Scientist: The target is the archaeal large ribosomal subunit protein uL14: MKALSIKQGRGLTRLSMCTCADNSGAKEVYIISVFGHRTRKRMSPKAGIGDLVNVVVKKGKPEMRKKIERAVIIRSRMGLRRANGLTVKFEDNAVVLVDDKGVPKATEIKGYVAKEVGERFPKILGLAAQIV

The starting minibinder has 89 residues: SPEYRRQQAKIALRRALPANDYEMLEEAKKIYGEEADRAAKRELIAEYRRRIRNGDIILTAEDKAMILFLVEDLSDDEFDELIELLENQ

Here is the predicted structure of the unmutated complex.
Amino acid sequence: MKALSIKQGRGLTRLSMCTCADNSGAKEVYIISVFGHRTRKRMSPKAGIGDLVNVVVKKGKPEMRKKIERAVIIRSRMGLRRANGLTVKFEDNAVVLVDDKGVPKATEIKGYVAKEVGERFPKILGLAAQIV
Amino acid sequence: SPEYRRQQAKIALRRALPANDYEMLEEAKKIYGEEADRAAKRELIAEYRRRIRNGDIILTAEDKAMILFLVEDLSDDEFDELIELLENQ
Repeated sequence: MKALSIKQGRGLTRLSMCTCADNSGAKEVYIISVFGHRTRKRMSPKAGIGDLVNVVVKKGKPEMRKKIERAVIIRSRMGLRRANGLTVKFEDNAVVLVDDKGVPKATEIKGYVAKEVGERFPKILGLAAQIV
Repeated sequence: SPEYRRQQAKIALRRALPANDYEMLEEAKKIYGEEADRAAKRELIAEYRRRIRNGDIILTAEDKAMILFLVEDLSDDEFDELIELLENQ
């Protein structure tokens, strides 16, 4: 996975609850794994903005519930630190659902998307109405 | 045999989940089949429910995430009950 140009705050772990910010039908999800991170010994994997994760849909449309989906973190409360020294933090932890190739499943994303998400997933940024 | 495939699917689930290796889980599902995968998942969920009811286990966040990986074939009611159980642990 491509390294980001910023220092992401990796505060999301297994069982962290996130909102789903797209119009896929999913509303709330639990993180169940983090891609590109192998658990060794007693370390839990942690994720931040721009990371790919597996989630299970807790709330949403009936056809979305209980399904395991891939998702990209687009906002987090821990946020990220940019090269100019500024820290960007968000009001929530949010994801968008993607397919196996990192392409968004939905057509709209609500709320802000951190611009650095586009470094790994440019098509997500293409759906964002608000980029910060 | 169906029993063999179910046991192998169960072994794969027990290995891959703690190691955060979900690609291994998908590969094992293809090798042993969806029927064996579903049966192994049902068996593991039943084991966890029994241990929780009996007070035999304290679940970590990793344990709960592992259990949530197994829920696809539950009914909505079973899923909601399981979620409540895990959140109250």

Where do they meet?

Colleague: Mainly where the binder's fourth and fifth helices lie against the target's strands. There the target offers a hydrophobic patch of Leu15, Tyr30, Ile32, Val56 and Ile68, along with the basic Arg14, Lys58, Arg65 and Lys66. All structures and binding outcomes here are computed, not measured.

Scientist: I'll compare each variant with its parent, the best design so far. Take L17W with F79Q. Binder Leu17 grazes target Arg14, while Phe79 in helix 5 rests against target Lys58, Arg65 and Lys66. Is binding increased, decreased or unchanged?

Colleague: Sharply decreased, in the prediction, with no reliable placement of the binder. Glutamine probably cannot cover those long target side chains as a ring does, though L17W may contribute.

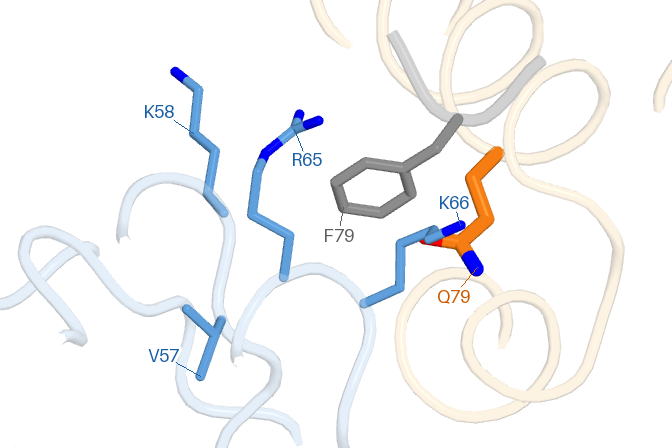
F79Q overlaid on the parent's pose near target Lys58, Arg65 and Lys66, with the old side chain gray, the new one orange and target residues blue. Only one of the repeated predictions is pictured each time, with dashes for its possible hydrogen bonds; the text goes by what most predictions agree on, which may be fewer bonds.

Scientist: Next come K64Y, E72R, S75R and E87R. Binder Lys64 touches target Leu15, Glu72 and Ser75 skim target Lys66, and Glu87 hydrogen-bonds to target Tyr30 and pairs with target Lys58. Do these raise binding?

Colleague: They don't; predicted binding falls steeply, and the pose is uncertain. Adding arginines near target lysines while removing a salt bridge plausibly turns attraction into repulsion.

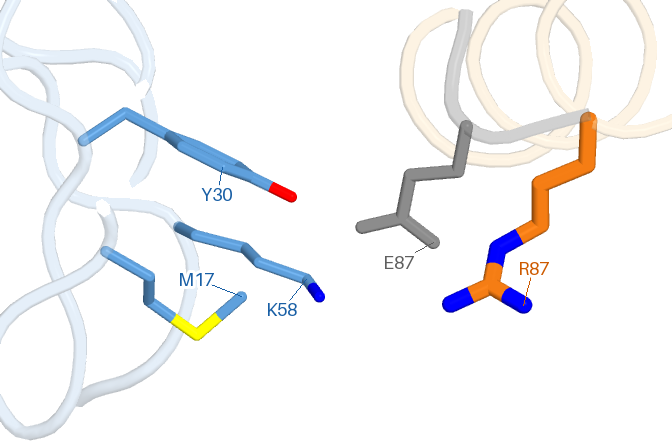
E87R overlaid on the parent's pose, with target Met17, Tyr30 and Lys58.

Scientist: K64G with E72S alters the same contacts with target Leu15 and Lys66. Would dropping it mean missing a better binder?

Colleague: No, drop it; modelled binding declines greatly, and no convincing complex emerges. Glycine removes the side chain lying against target Leu15 and may also loosen binder helix 4.

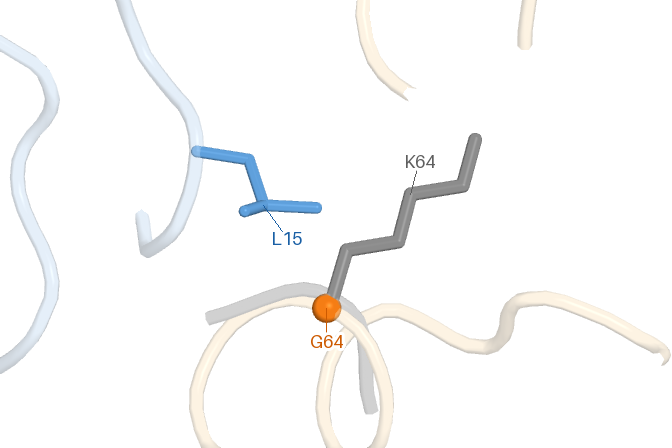
K64G beside target Leu15.

Scientist: Binder Tyr22 in helix 2 touches target Ser33, and Phe69 in helix 4 sits on target Ile32 and Ile68. Give me a call on Y22Q with F69W: keep, cut or indifferent?

Colleague: Indifferent; predicted binding is flat, so the parent stays. Trp69 retains both isoleucine contacts and reaches target Asn54, which Gln22 only brushes. There seems to be room for a larger ring.

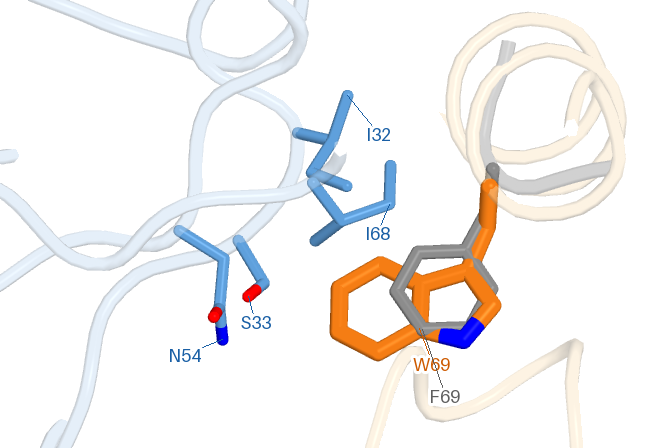
F69W among target Ile32, Ser33, Asn54 and Ile68.

Scientist: Classify P18F, Y22D, A65R and D80E together. Binder Pro18 has no steady partner, Tyr22 meets target Ser33, Ala65 nestles against target Arg14 and Ile32, and Asp80 pairs with target Arg65.

Colleague: Computed binding is greatly decreased, with no dependable pose. I suspect that arginine in place of alanine crowds the interface and repels target Arg14, but that change isn't isolated.

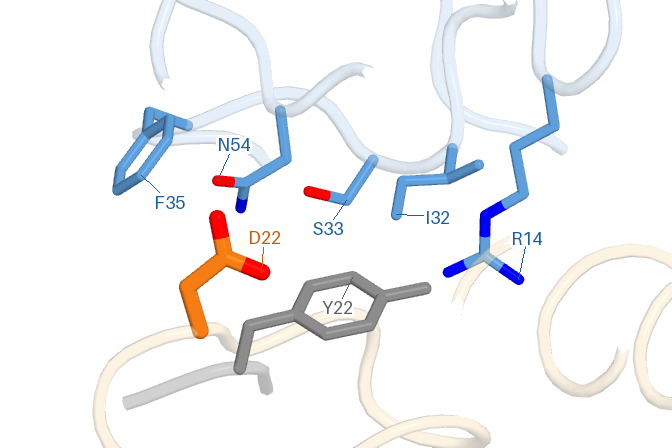
Y22D superimposed on the parent's pose near target Arg14, Ser33 and Phe35.

Scientist: Say whether Y22Q, A61P, A65L and E87R raise binding. Binder Ala61 touches target Leu15; the others contact target Ser33, Arg14, Ile32, Tyr30 and Lys58 as before.

Colleague: They don't; expected binding is far lower, and the binder has no clear position. Leucine may be too bulky at binder position 65, and the charge reversal again sacrifices a salt bridge.

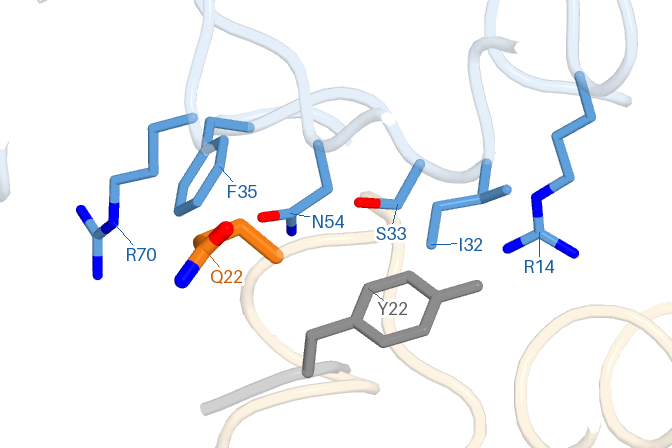
Y22Q overlaid on the parent's pose near target Ser33, Phe35 and Asn54.

Scientist: F69Y and D80N alter the binder's ring on target Ile32 and Ile68 and its salt bridge to target Arg65. Would I miss a better binder by skipping them?

Colleague: No; predicted binding drops steeply, leaving no trustworthy pose. The lost charge could be responsible, as could a hydroxyl pressed against hydrophobic side chains.

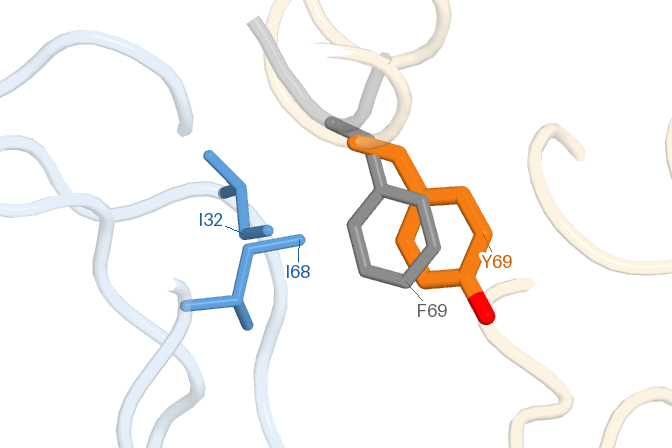
F69Y beside target Ile32 and Ile68.

Scientist: Now N20Y, I45V, E62D and F69H. Binder Asn20, in a loop, hydrogen-bonds to target Arg14 and touches target Ser33. Ile45 has no steady target contact, Glu62 pairs with target Arg14, and Phe69 covers the target isoleucines. Keep, cut or indifferent?

Colleague: Keep; predicted binding improves, making this the parent. Tyr20 lies against target Arg14, while Asp62 preserves the salt bridge and adds a hydrogen bond to target Ser44. His69 still meets both isoleucines, and binder Phe79 gains target Val56. A better fit around Arg14 may explain it, though no single change can take the credit.

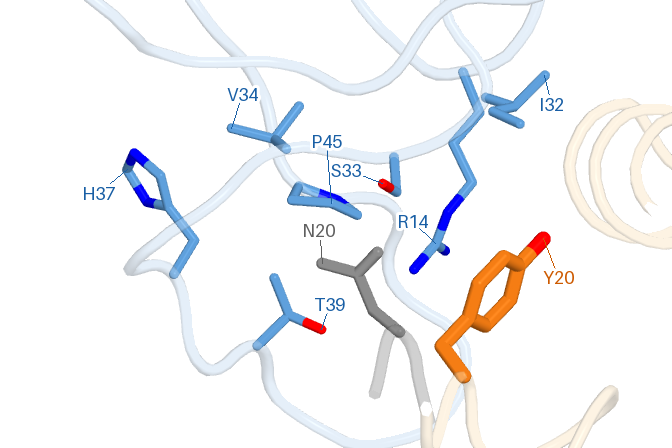
N20Y with target residues including Arg14, Ser33 and Thr39.

Scientist: Binder Tyr22 now hydrogen-bonds to target Ser33, and Leu68 in helix 4 contacts target Tyr30 and Ile32. How would you classify Y22F with L68F?

Colleague: Essentially unchanged in the prediction, so neither is adopted. Phe68 adds target Leu15 and Val56, but binder Phe79 loses Val56, and Phe22 cannot make the hydrogen bond. Gains and losses may cancel.

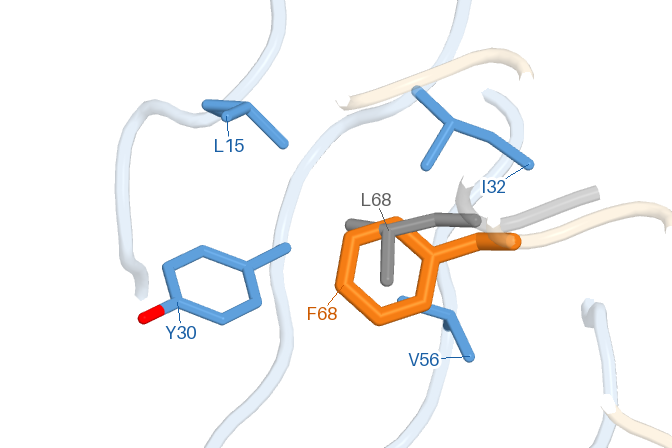
L68F among target Leu15, Tyr30, Ile32 and Val56.

Scientist: Do Y20N, Y22F, A61P and H69F raise binding? The old residues contact, respectively, target Arg14, Ser33, Leu15 and the two isoleucines.

Colleague: They don't; they lower modelled binding. Phe22 touches target Arg14 and Ser33, and Phe69 adds target Ser33 and Asn54, but Asn20 and Pro61 make only glancing contacts. Losing the tyrosine ring against Arg14 may outweigh the additions.

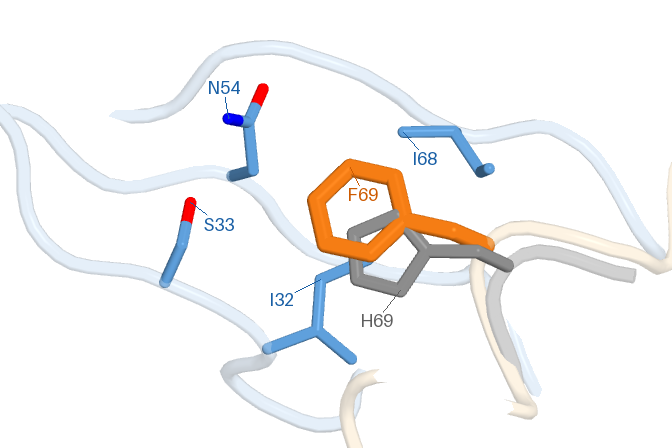
H69F with target Ile32, Ser33, Asn54 and Ile68.

Scientist: Consider A65S, S75D, I83W and E87V. Binder Ala65 meets target Arg14 and Ile32, Ser75 grazes target Lys66, and Ile83 and Glu87 both engage target Tyr30 and Lys58. Is anything lost by dropping this variant?

Colleague: No, it is predicted to bind far worse, without a settled pose. Valine cannot make glutamate's polar contacts, and tryptophan may crowd the same spot.

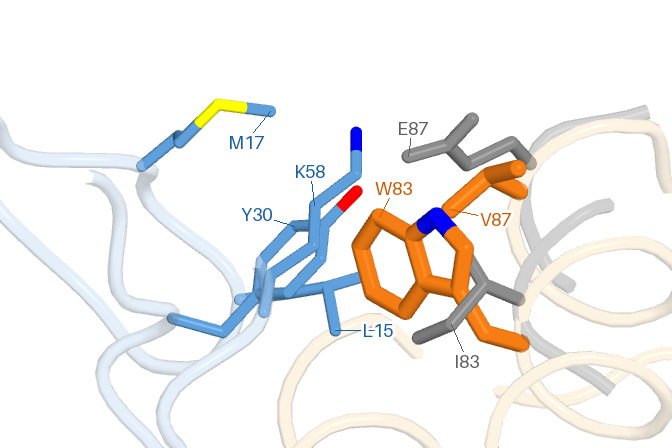
I83W and E87V overlaid on the parent's pose near target Leu15, Met17, Tyr30 and Lys58.

Scientist: Your call on Y20N with I83L? Binder Tyr20 leans on target Arg14, and Ile83 on target Tyr30 and Lys58.

Colleague: Cut; computed binding worsens greatly, and the new contacts can't be trusted. The earlier variant containing Y20N suffers less, so leucine's different branching may matter, though the accompanying changes differ.

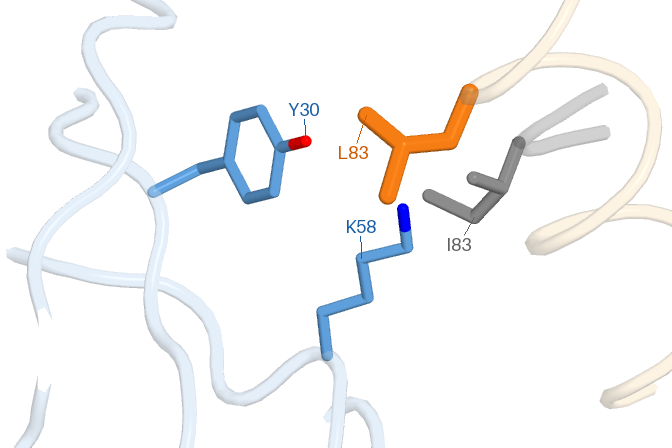
I83L beside target Tyr30 and Lys58.

Scientist: Classify Y20I, D62Y, E72W and F79W. Binder Tyr20 and Asp62 hold target Arg14, with Asp62 also bonding to target Ser44. Glu72 skims target Lys66, and Phe79 contacts target Val56, Lys58, Arg65 and Lys66.

Colleague: Predicted binding is heavily decreased, with no credible arrangement. Trading acids for bulky rings probably spoils both charge pairing and fit on this basic surface.

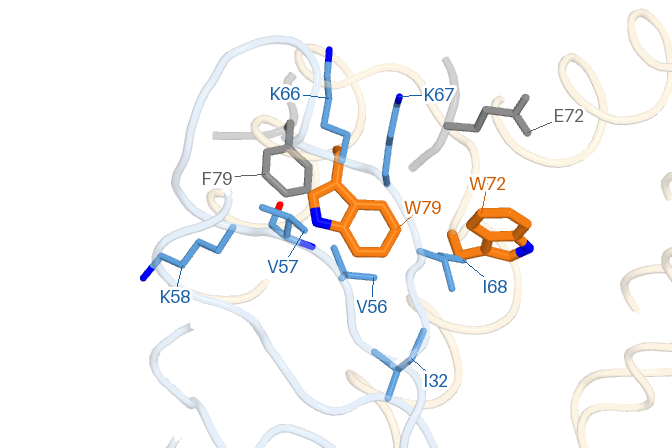
F79W and E72W superimposed on the parent's pose near target Val56, Lys58, Lys66 and Ile68.

Scientist: Binder Pro18 in helix 1 and Leu86 in helix 5 have no lasting target contact. Say whether P18E with L86I raises binding.

Colleague: It does in the prediction, and this becomes the parent. Glu18 has no steady partner, Ile86 just brushes target Leu15, and binder Asp62 now also nestles against target Ser44. These contacts don't really explain the gain.

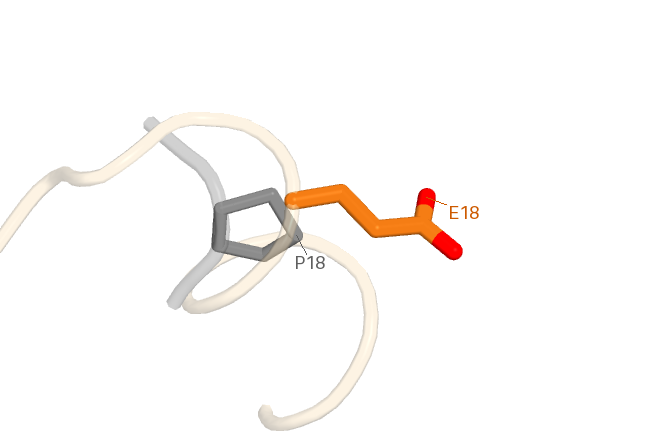
P18E with the old binder laid onto the new pose, and no target residue close enough to draw.

Scientist: D62T and I83K replace the binder's aspartate at target Arg14 and Ser44 and its isoleucine against target Lys58. Would leaving them out cost me a better binder?

Colleague: No; expected binding declines sharply, and the pose is unresolved. Threonine cannot form the salt bridge, and the new lysine probably repels target Lys58.

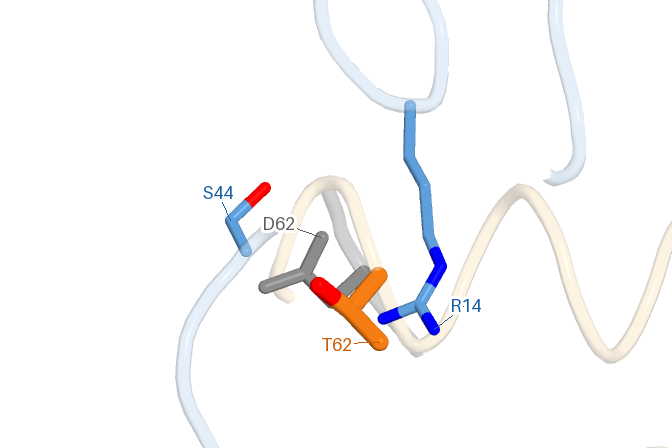
D62T overlaid on the parent's pose beside target Arg14 and Ser44.

Scientist: D62W with F79W replaces that same aspartate and the binder's ring on target Val56, Lys58, Arg65 and Lys66. Keep, cut or indifferent?

Colleague: Cut; modelled binding is much worse. Trp62 spreads over target Arg14, Arg42, Met43, Ser44 and Pro45, but loses the salt bridge and hydrogen bond. Trp79 retains only target Val56 and Lys66. Broader contact at one spot apparently cannot repay those losses.

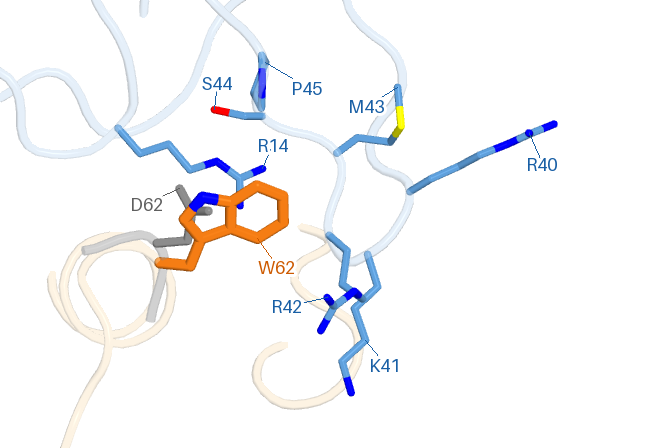
D62W with target Arg14 and the stretch from Arg40 to Pro45.

Scientist: Binder Lys64 touches target Leu15, and Ile83 touches target Lys58. With K64F and I83M, is binding increased, decreased or unchanged?

Colleague: Decreased, by prediction. Met83 reaches target Tyr30 as well as Lys58, and binder Tyr22 gains target Phe35. However, Phe64 hardly meets target Leu15, and binder Asp62 sits less snugly against target Ser44. Lysine's flexible hydrocarbon stem may suit Leu15 better than a rigid ring.

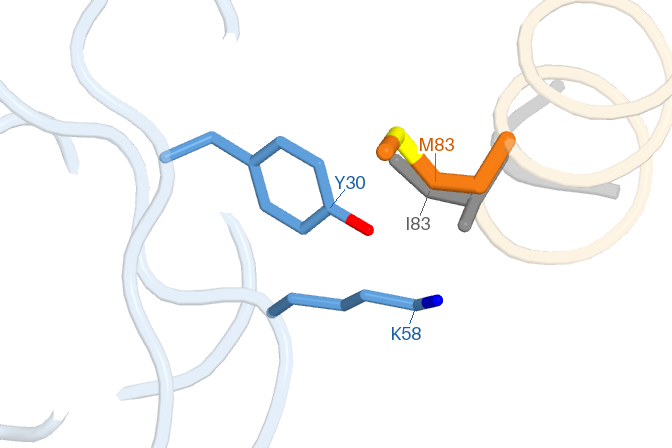
I83M beside target Tyr30 and Lys58.

Scientist: Binder Ala61 in helix 4 rests on target Leu15, and Leu74, in a loop, hydrogen-bonds through its backbone to target Lys66. Does A61R with L74V raise binding?

Colleague: It does; predicted binding improves, and both changes carry forward. Arg61 lies against target Arg14 as well as Leu15, and Val74 preserves the backbone bond, although binder Asp62 loses its packing against target Ser44. Arginine's long stem may add useful contact despite the nearby positive charge, but valine could contribute too.

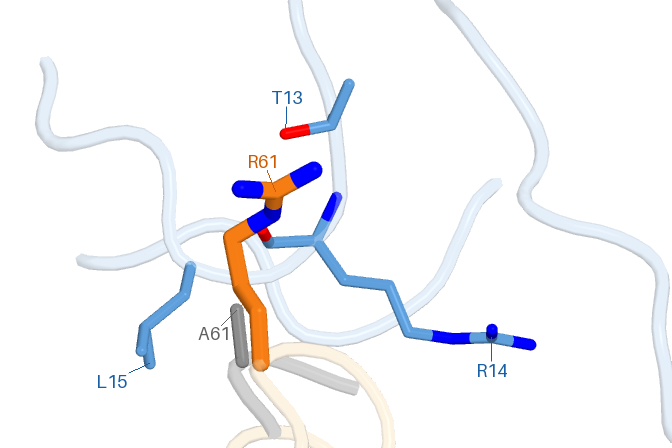
A61R with target Thr13, Arg14 and Leu15.

Scientist: Which design is best overall?

Colleague: That one, carrying P18E, N20Y, I45V, A61R, E62D, F69H, L74V and L86I. It is predicted to bind far better than the start, with a confidently modelled interface: SPEYRRQQAKIALRRALEAYDYEMLEEAKKIYGEEADRAAKRELVAEYRRRIRNGDIILTRDDKAMILHLVEDVSDDEFDELIELIENQ

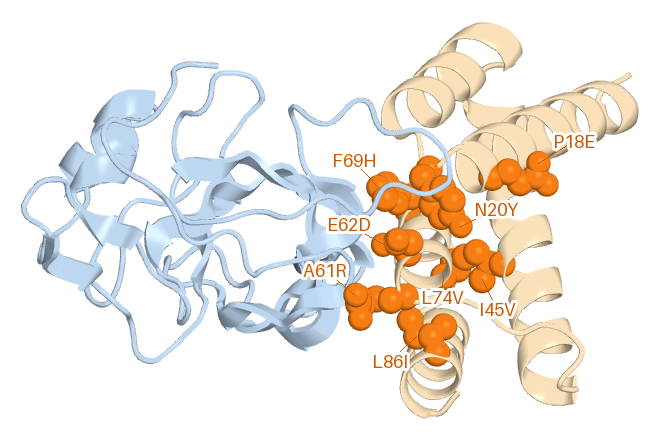
The whole final complex, with the target pale blue, the binder pale orange and side chains that differ from the start as orange spheres.

Scientist: So what does this target want from a binder?

Colleague: Every variant combines changes, so the preferences are inferred. The predictions favor a closely fitted hydrophobic center with acids around it. On the binder, that means small Ala65 against target Arg14 and Ile32, leucine or phenylalanine at 68, and a ring such as histidine at 69 over target Ile32. Helix 5 supplies Phe79 against target Val56 and the nearby basic side chains, and branched Ile83 beside target Tyr30.

Around that center, they favor binder Asp62 paired with target Arg14 and Ser44, and binder Asp76, Asp80 and Glu87 paired with target Lys66, Arg65 and Lys58, respectively. Binder Glu23 also reaches target Arg38 in the final model. The binder's aromatic Tyr20 and long-chained Arg61 and Lys64 cover target Arg14 and Leu15.

The predictions argue against removing the acids at binder positions 62, 72, 80 and 87, facing target Lys58 with a positive charge, enlarging Ala65, or replacing Lys64, Phe79 or Ile83. A bigger side chain that touches more of the target is no assurance of better predicted binding, especially when it costs a salt bridge.